Student: What is the target, and what is its binding site like?

Tutor: It is a lipocalin-like domain-containing protein from Capnocytophaga. The site consists largely of strands rich in hydrophobic side chains, together with loops bearing both polar and nonpolar residues.

Student: Here is the target sequence: MRKLVGLAAVLALMGACSKKNASLEGNWKIGTITVNGKTQPLDDCTQKTYLSFGKDSITYHSFVAFDNCKENISSLAYVATSDSIKVTNELKRIERSHYQIKGDTLTITDEAEIRGQKLVSKVKLIRMTSDK

And here is the starting minibinder, 67 residues long: QREKKRAEDVPWFLRIIIDLFRDPLRKVYEILKAGGPVTEEATEGTFGVDDAELLAEAMEALEEEAQ

This is the structural model for those sequences.
């Protein structure tokens, strides 16, 4: 007696796996920068700074007073998990930052050790709505 | 040698922060080079003094490598 093996496998496993990057996608205006518990004052130029998350890249749009508030743009490749942003640096090494989205607020937390001393940064960004 | 490892020790998000505060951090670095004490007034109300010294040194290392 031959066994009949149905090929009706449940293979409908599509669609949901990439939504995590979708929640990050968009433009995020700098709101608060804290380093080791000290919140940094932001001038009017710096407050224009925003991060643009695309499908696989982060574009950093900075504005600083010493450059007459001119936009400076740079980009980095990234991959996200549910709670981490992984960035490939200029030396092709992977760096991780922790992130959390609550409503329209993105919080990125990073720890670094420089010369044996720990620096903990926390940046809160607000999702930008349509211009005007 | 040692400079290359310094650049590798500054993660991307600190590089963004350094870029945003380059002007006060440069003032801090100039004070460090002159051997004077860094005060909270010198940081212009930004980082704590110890953190400003670390970030100013990191900023200079990144700028030296970018040459």
């Amino acid at each position: 007696m031959r066994k009949l093996v149905g090929l009706a496998a449940v293979l409908a496993l599509m669609g949901a796996c990439s939504k995590k990057n979708a929640s990050l996608e968009g433009n995020w205006k700098i709101g608060t920068i804290t380093v080791n518990g000290k919140t940094q004052p932001l001038d009017d130029c710096t407050q224009k700074t925003y991060l643009s998350f695309g499908k696989d890249s982060i574009t950093y749009h900075s504005f600083v007073a010493f450059d007459n508030c001119k936009e400076n743009i740079s980009s980095l490749a990234y991959v996200a998990t549910s709670d981490s942003i992984k960035v490939t640096n200029e030396l092709k090494r992977i760096e991780r930052s922790h992130y959390q989205i609550k409503g329209d607020t993105l919080t990125i937390t990073d720890e670094a050790e420089i010369r044996g001393q720990k620096l903990v940064s926390k940046v809160k960004l607000i999702r930008m709505t349509s211009d005007k | 040698q040692r400079e290359k490892k310094r650049a590798e020790d500054v993660p991307w998000f600190l590089r963004i922060i350094i870029d945003l505060f380059r002007d006060p951090l440069r003032k801090v670095y100039e004070i460090l080079k002159a051997g004077g004490p860094v005060t909270e007034e010198a940081t212009e109300g930004t980082f704590g003094v110890d953190d400003a010294e670390l970030l100013a040194e990191a900023m200079e290392a990144l700028e030296e490598e970018a040459q």

How are changes to it judged?

Tutor: Each trial is compared with the parent, the best design so far. All structures and outcomes here are computed, and none is measured in an experiment.

Student: Binder F47, in a loop, rests on target V35 and Q40 and makes a backbone hydrogen bond to Q40. Is the predicted effect of F47→Y on affinity positive, negative, or null?

Tutor: Negative. Tyrosine still touches Q40 but loses V35 and the hydrogen bond. Its added hydroxyl may keep the ring from settling in the same place. F47 stays.

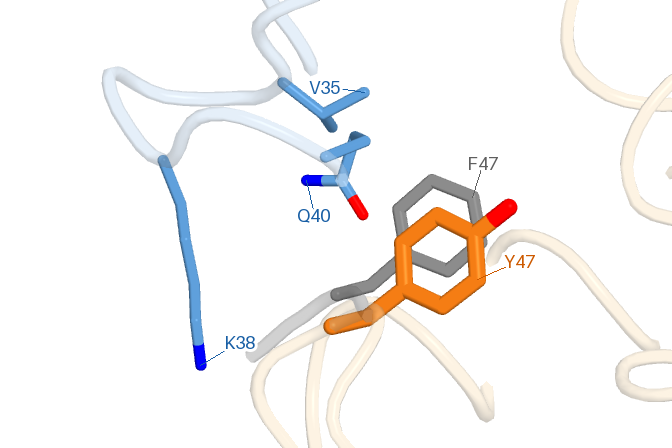
Binder F47→Y, with the old side chain in gray, the new one in orange, and target V35, K38 and Q40 in blue. Dashes in these pictures mark polar contacts in a single prediction; the discussion ignores those that don't recur across predictions.

Student: Binder E40 is a loop residue with no lasting target contact. Would you classify binding after E40→W as increased, decreased, or unchanged?

Tutor: Unchanged, by prediction. Tryptophan finds no steady partner either, so its large surface presumably goes unused. The change is dropped.

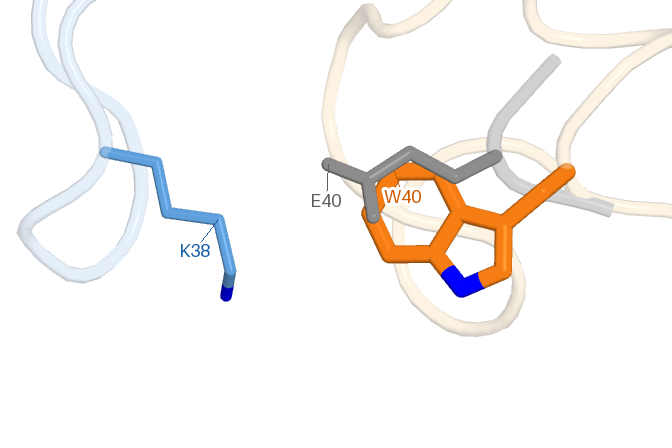
Binder E40→W, shown with target K38.

Student: In the binder's first helix, F13 lies against target I108, D110 and V123. Suppose F13→I is introduced. What happens to binding?

Tutor: It is predicted to improve. Isoleucine keeps I108 and D110 and gives up V123, while neighboring binder W12 gains contact with I108. The smaller side chain may let the helix sit more snugly on the strands. I13 joins the parent.

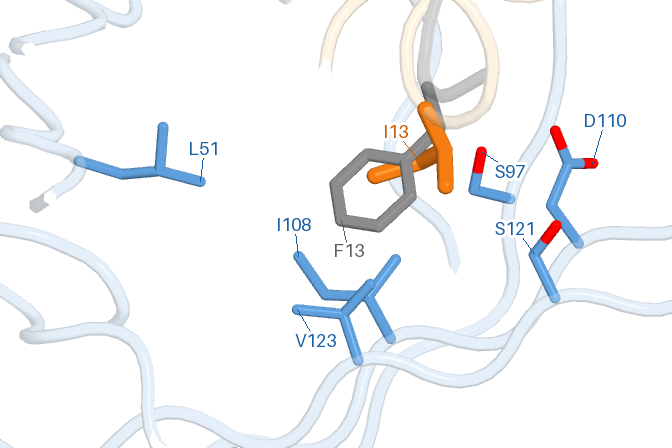
Binder F13→I among target residues including I108, D110 and V123.

Student: Binder W12 now touches target I58, L76, I85, V87 and I108, with a hydrogen bond to S97 and a backbone one to E95. Does W12→M weaken the interaction?

Tutor: Yes, the modelled interaction weakens. Methionine still reaches I85, V87 and I108 and makes backbone hydrogen bonds with target R96 and S97, but it loses I58 and L76. A slim, flexible chain probably cannot fill the space that the broad indole ring does. W12 stays.

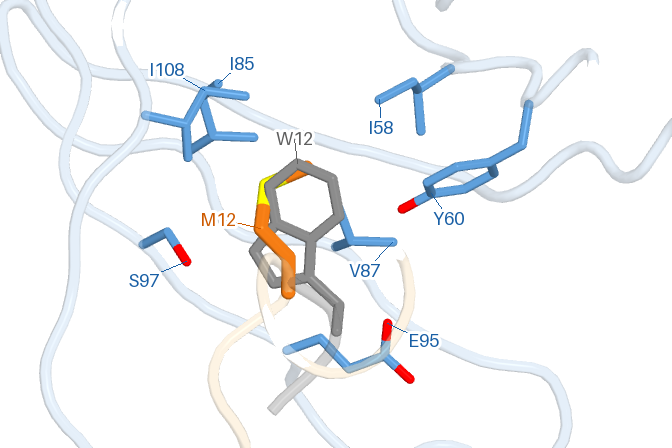
Binder W12→M with target residues including I58, I85, V87, S97 and I108.

Student: Further along that helix, binder L20 meets target T46 and T49. Would the binder bind better or worse after L20→V?

Tutor: Worse, according to the prediction. Valine touches target I33 and T46 but no longer T49. Its shorter reach and poorer tendency to form helices could both contribute, and the parent keeps L20.

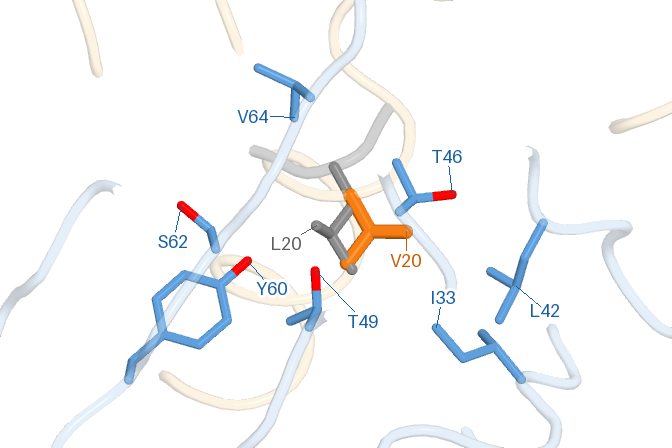
Binder L20→V with target residues including I33, T46 and T49.

Student: The binder's own T46, in a loop, touches target P41 and makes a backbone hydrogen bond to K38. Is the effect of T46→Y positive, negative, or null?

Tutor: Positive for predicted affinity. Tyrosine keeps the P41 contact, the bond to K38 passes to binder F47, and binder L54 gains target I114. Aromatic rings often sit well against proline, which may explain the gain. Y46 is carried forward.

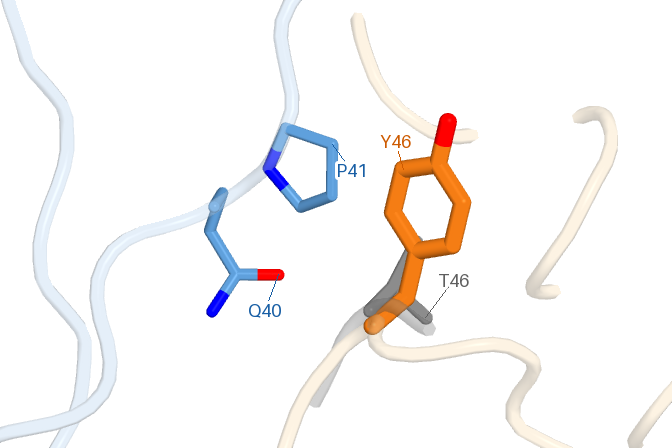
Binder T46→Y beside target Q40 and P41.

Student: Binder D50, in the second helix, has no regular partner on the target. How do you classify binding after D50→E?

Tutor: As unchanged in the prediction. Glutamate offers the same charge on a longer chain and likewise makes no lasting contact. D50 stays.

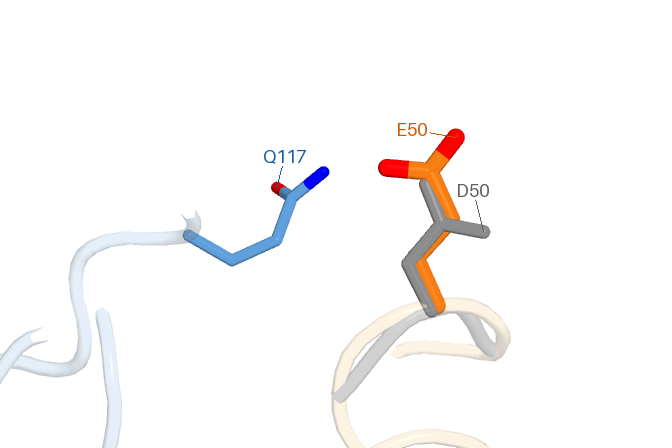
Binder D50→E, shown with target Q117.

Student: Binder I17, in the first helix, sits against target I33 and V35. What happens if I17→Q is introduced?

Tutor: Binding is expected to weaken. Glutamine keeps I33 and forms a hydrogen bond to target S121, but loses V35, while binder D19 loses target Y60. The new bond probably does not repay the cost of placing a polar amide on hydrophobic strand residues. I17 is retained.

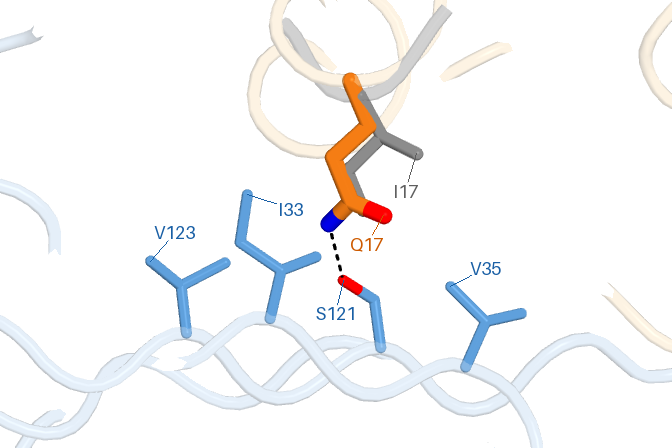
Binder I17→Q with target I33, V35, S121 and V123.

Student: Binder E8, in a loop, has no steady target contact in this parent. Does E8→D weaken the interaction?

Tutor: No, the computed interaction is essentially unaffected. Aspartate touches target L91, but an acidic side chain probably gains little from meeting a leucine. E8 stays.

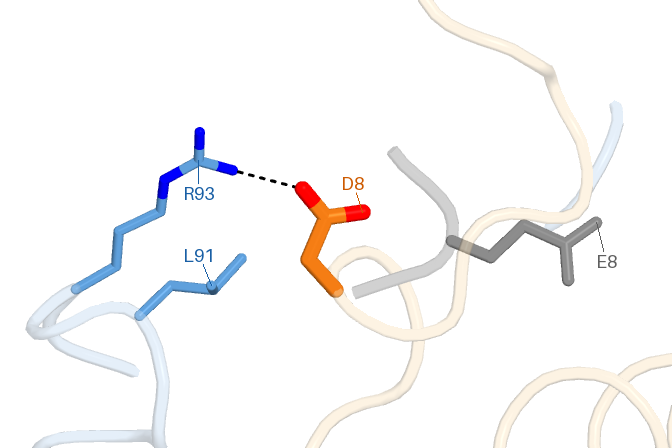
Binder E8→D with target L91 and R93, the old binder overlaid on the new pose.

Student: Binder D51, in the second helix, touches target N36 and L119 and hydrogen-bonds to N36. Is binding better or worse after D51→T?

Tutor: Neither, it is predicted to be similar. Threonine only grazes target V35, N36 and L119, and the hydrogen bond disappears, which suggests that this bond contributes little. The parent keeps D51.

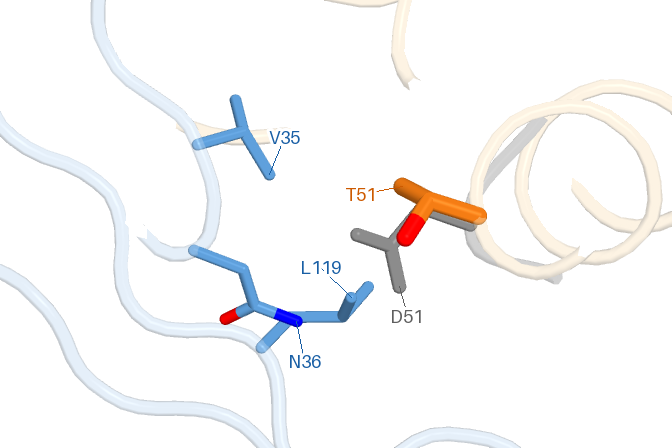
Binder D51→T with target V35, N36 and L119.

Student: Late in that helix, binder E65 lies near target E90, another negative charge. Is the effect of E65→H on affinity positive, negative, or null?

Tutor: Null, as computed. Histidine removes the pairing of like charges but makes no stable contact. Perhaps water already screens the repulsion. E65 stays.

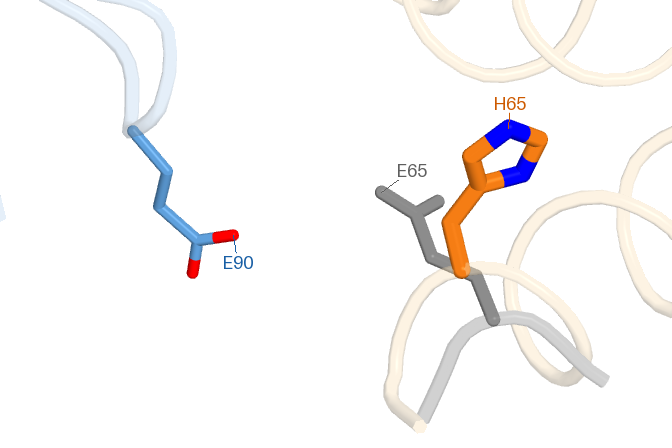
Binder E65→H, shown with target E90.

Student: Binder E57, also in the second helix, lies against target R115 and forms a salt bridge with it. Is binding increased, decreased, or unchanged by E57→Y?

Tutor: Predicted binding is unchanged. Tyrosine touches R115 without the salt bridge, and binder L14 and L55 gain hydrophobic contacts. These gains may offset the loss, or the bridge may matter little. E57 remains.

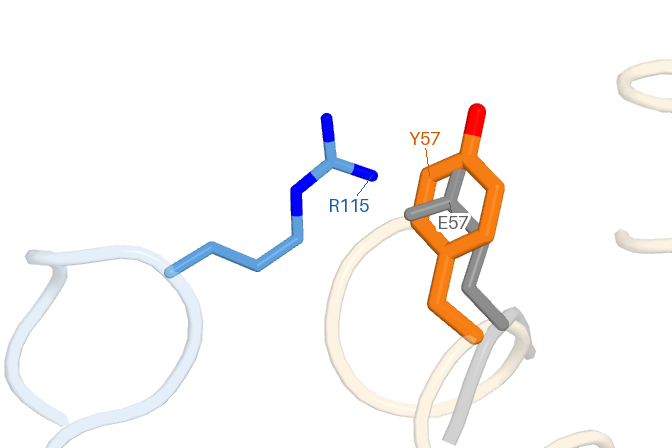
Binder E57→Y beside target R115.

Student: Binder K5, in the opening loop, makes no persistent contact with the target. Suppose K5→V is introduced. What follows?

Tutor: Binding is expected to improve. Valine nestles against target I114 and R115, binder E3 gains a backbone hydrogen bond to R115, and binder D50 and D51 gain hydrogen bonds to target Q117. A compact nonpolar group plausibly suits this isoleucine and arginine better than a positive charge does. V5 enters the parent.

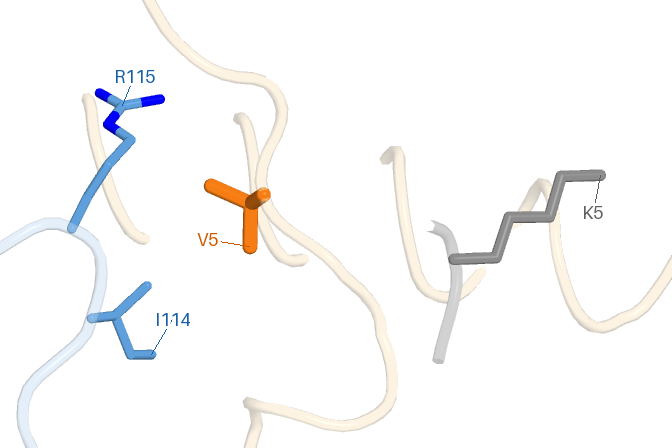
Binder K5→V with target I114 and R115, the old binder overlaid on the new pose.

Student: Binder D23, in the first helix, touches target F66. Does D23→G weaken the interaction?

Tutor: No, the modelled interaction is about the same. Glycine loses the contact, so the aspartate probably gains little from that aromatic ring. The change is not kept.

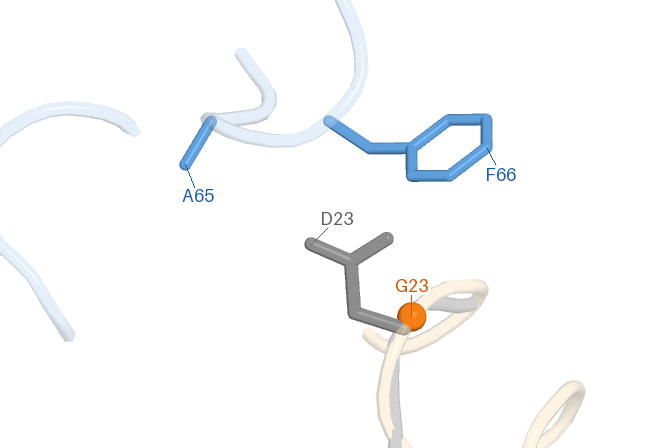
Binder D23→G with target A65 and F66.

Student: In the same helix, binder F21 fits against target I33, Q40 and L42. Would the binder bind better or worse after F21→W?

Tutor: Far worse, in the prediction. Tryptophan touches the same residues, but binder F47 loses its backbone hydrogen bonds to target K38 and Q40. The larger ring may push that target loop and the binder's loop apart. F21 stays.

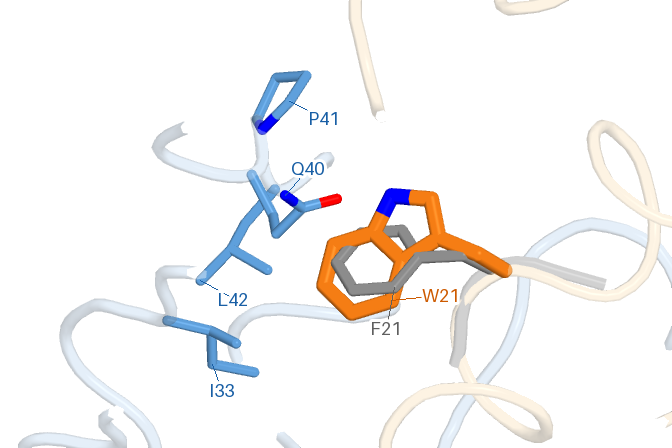
Binder F21→W with target I33, Q40, P41 and L42.

Student: In this parent, binder F47 has those backbone bonds and still rests on target V35 and Q40. Is the effect of F47→L positive, negative, or null?

Tutor: Negative for computed affinity. Leucine touches V35 and Q40 but loses the backbone bonds, although binder Y46 picks one up to Q40. Tyrosine here also loses the Q40 bond, so phenylalanine's particular shape may hold the loop in position. F47 is retained.

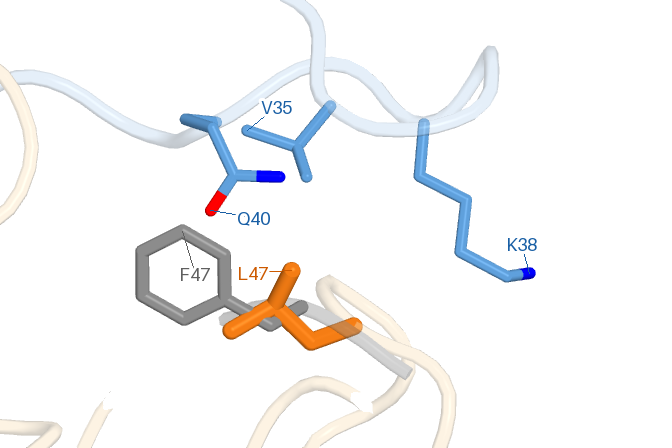
Binder F47→L with target V35, K38 and Q40.

Student: Binder D50 now makes a backbone hydrogen bond to target Q117. In this setting, how do you classify binding after D50→E?

Tutor: Again unchanged, by prediction. Glutamate preserves the bond, which seems indifferent to side chain length. D50 stays.

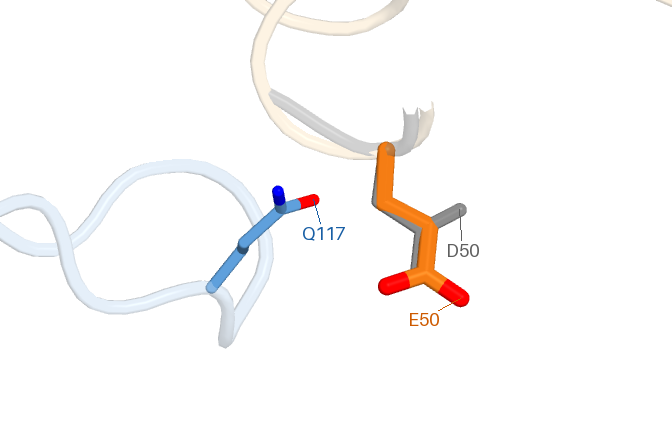
Binder D50→E beside target Q117.

Student: Which design is best overall?

Tutor: The one carrying F13→I, T46→Y and K5→V. It is predicted to bind far better than the start, and its interface is modelled with confidence.

Its sequence is: QREKVRAEDVPWILRIIIDLFRDPLRKVYEILKAGGPVTEEATEGYFGVDDAELLAEAMEALEEEAQ

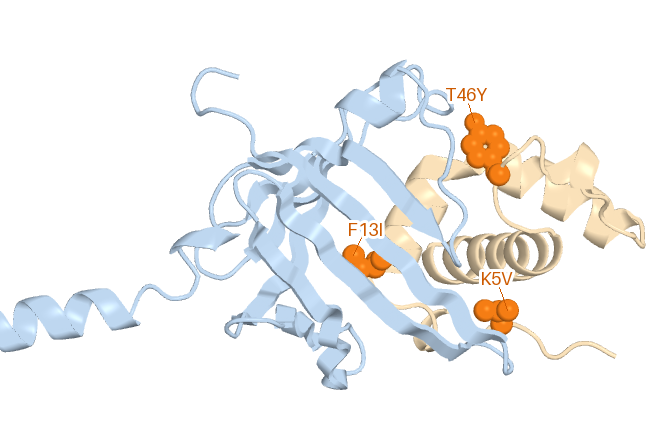
The whole final complex, with the target in pale blue, the binder in pale orange, and side chains that differ from the start as orange spheres.

Student: What does this target want from a binder?

Tutor: The predictions favor a first helix with a closely fitted hydrophobic face. That means a broad ring at W12, isoleucine over phenylalanine at position 13, nonpolar I17, the reach of leucine at position 20, and phenylalanine at position 21. In the binder's loops, they favor valine at position 5 against target I114 and R115, tyrosine at position 46 against target P41, and phenylalanine at position 47, with backbone bonds to target K38 and Q40.

The changes tried at binder positions 8, 23, 40, 50, 51, 57 and 65 make little predicted difference, even when a hydrogen bond or salt bridge is lost. What the predictions disfavor is shrinking binder W12 or L20, making I17 polar, swapping F47 for tyrosine or leucine and, above all, enlarging F21 to tryptophan.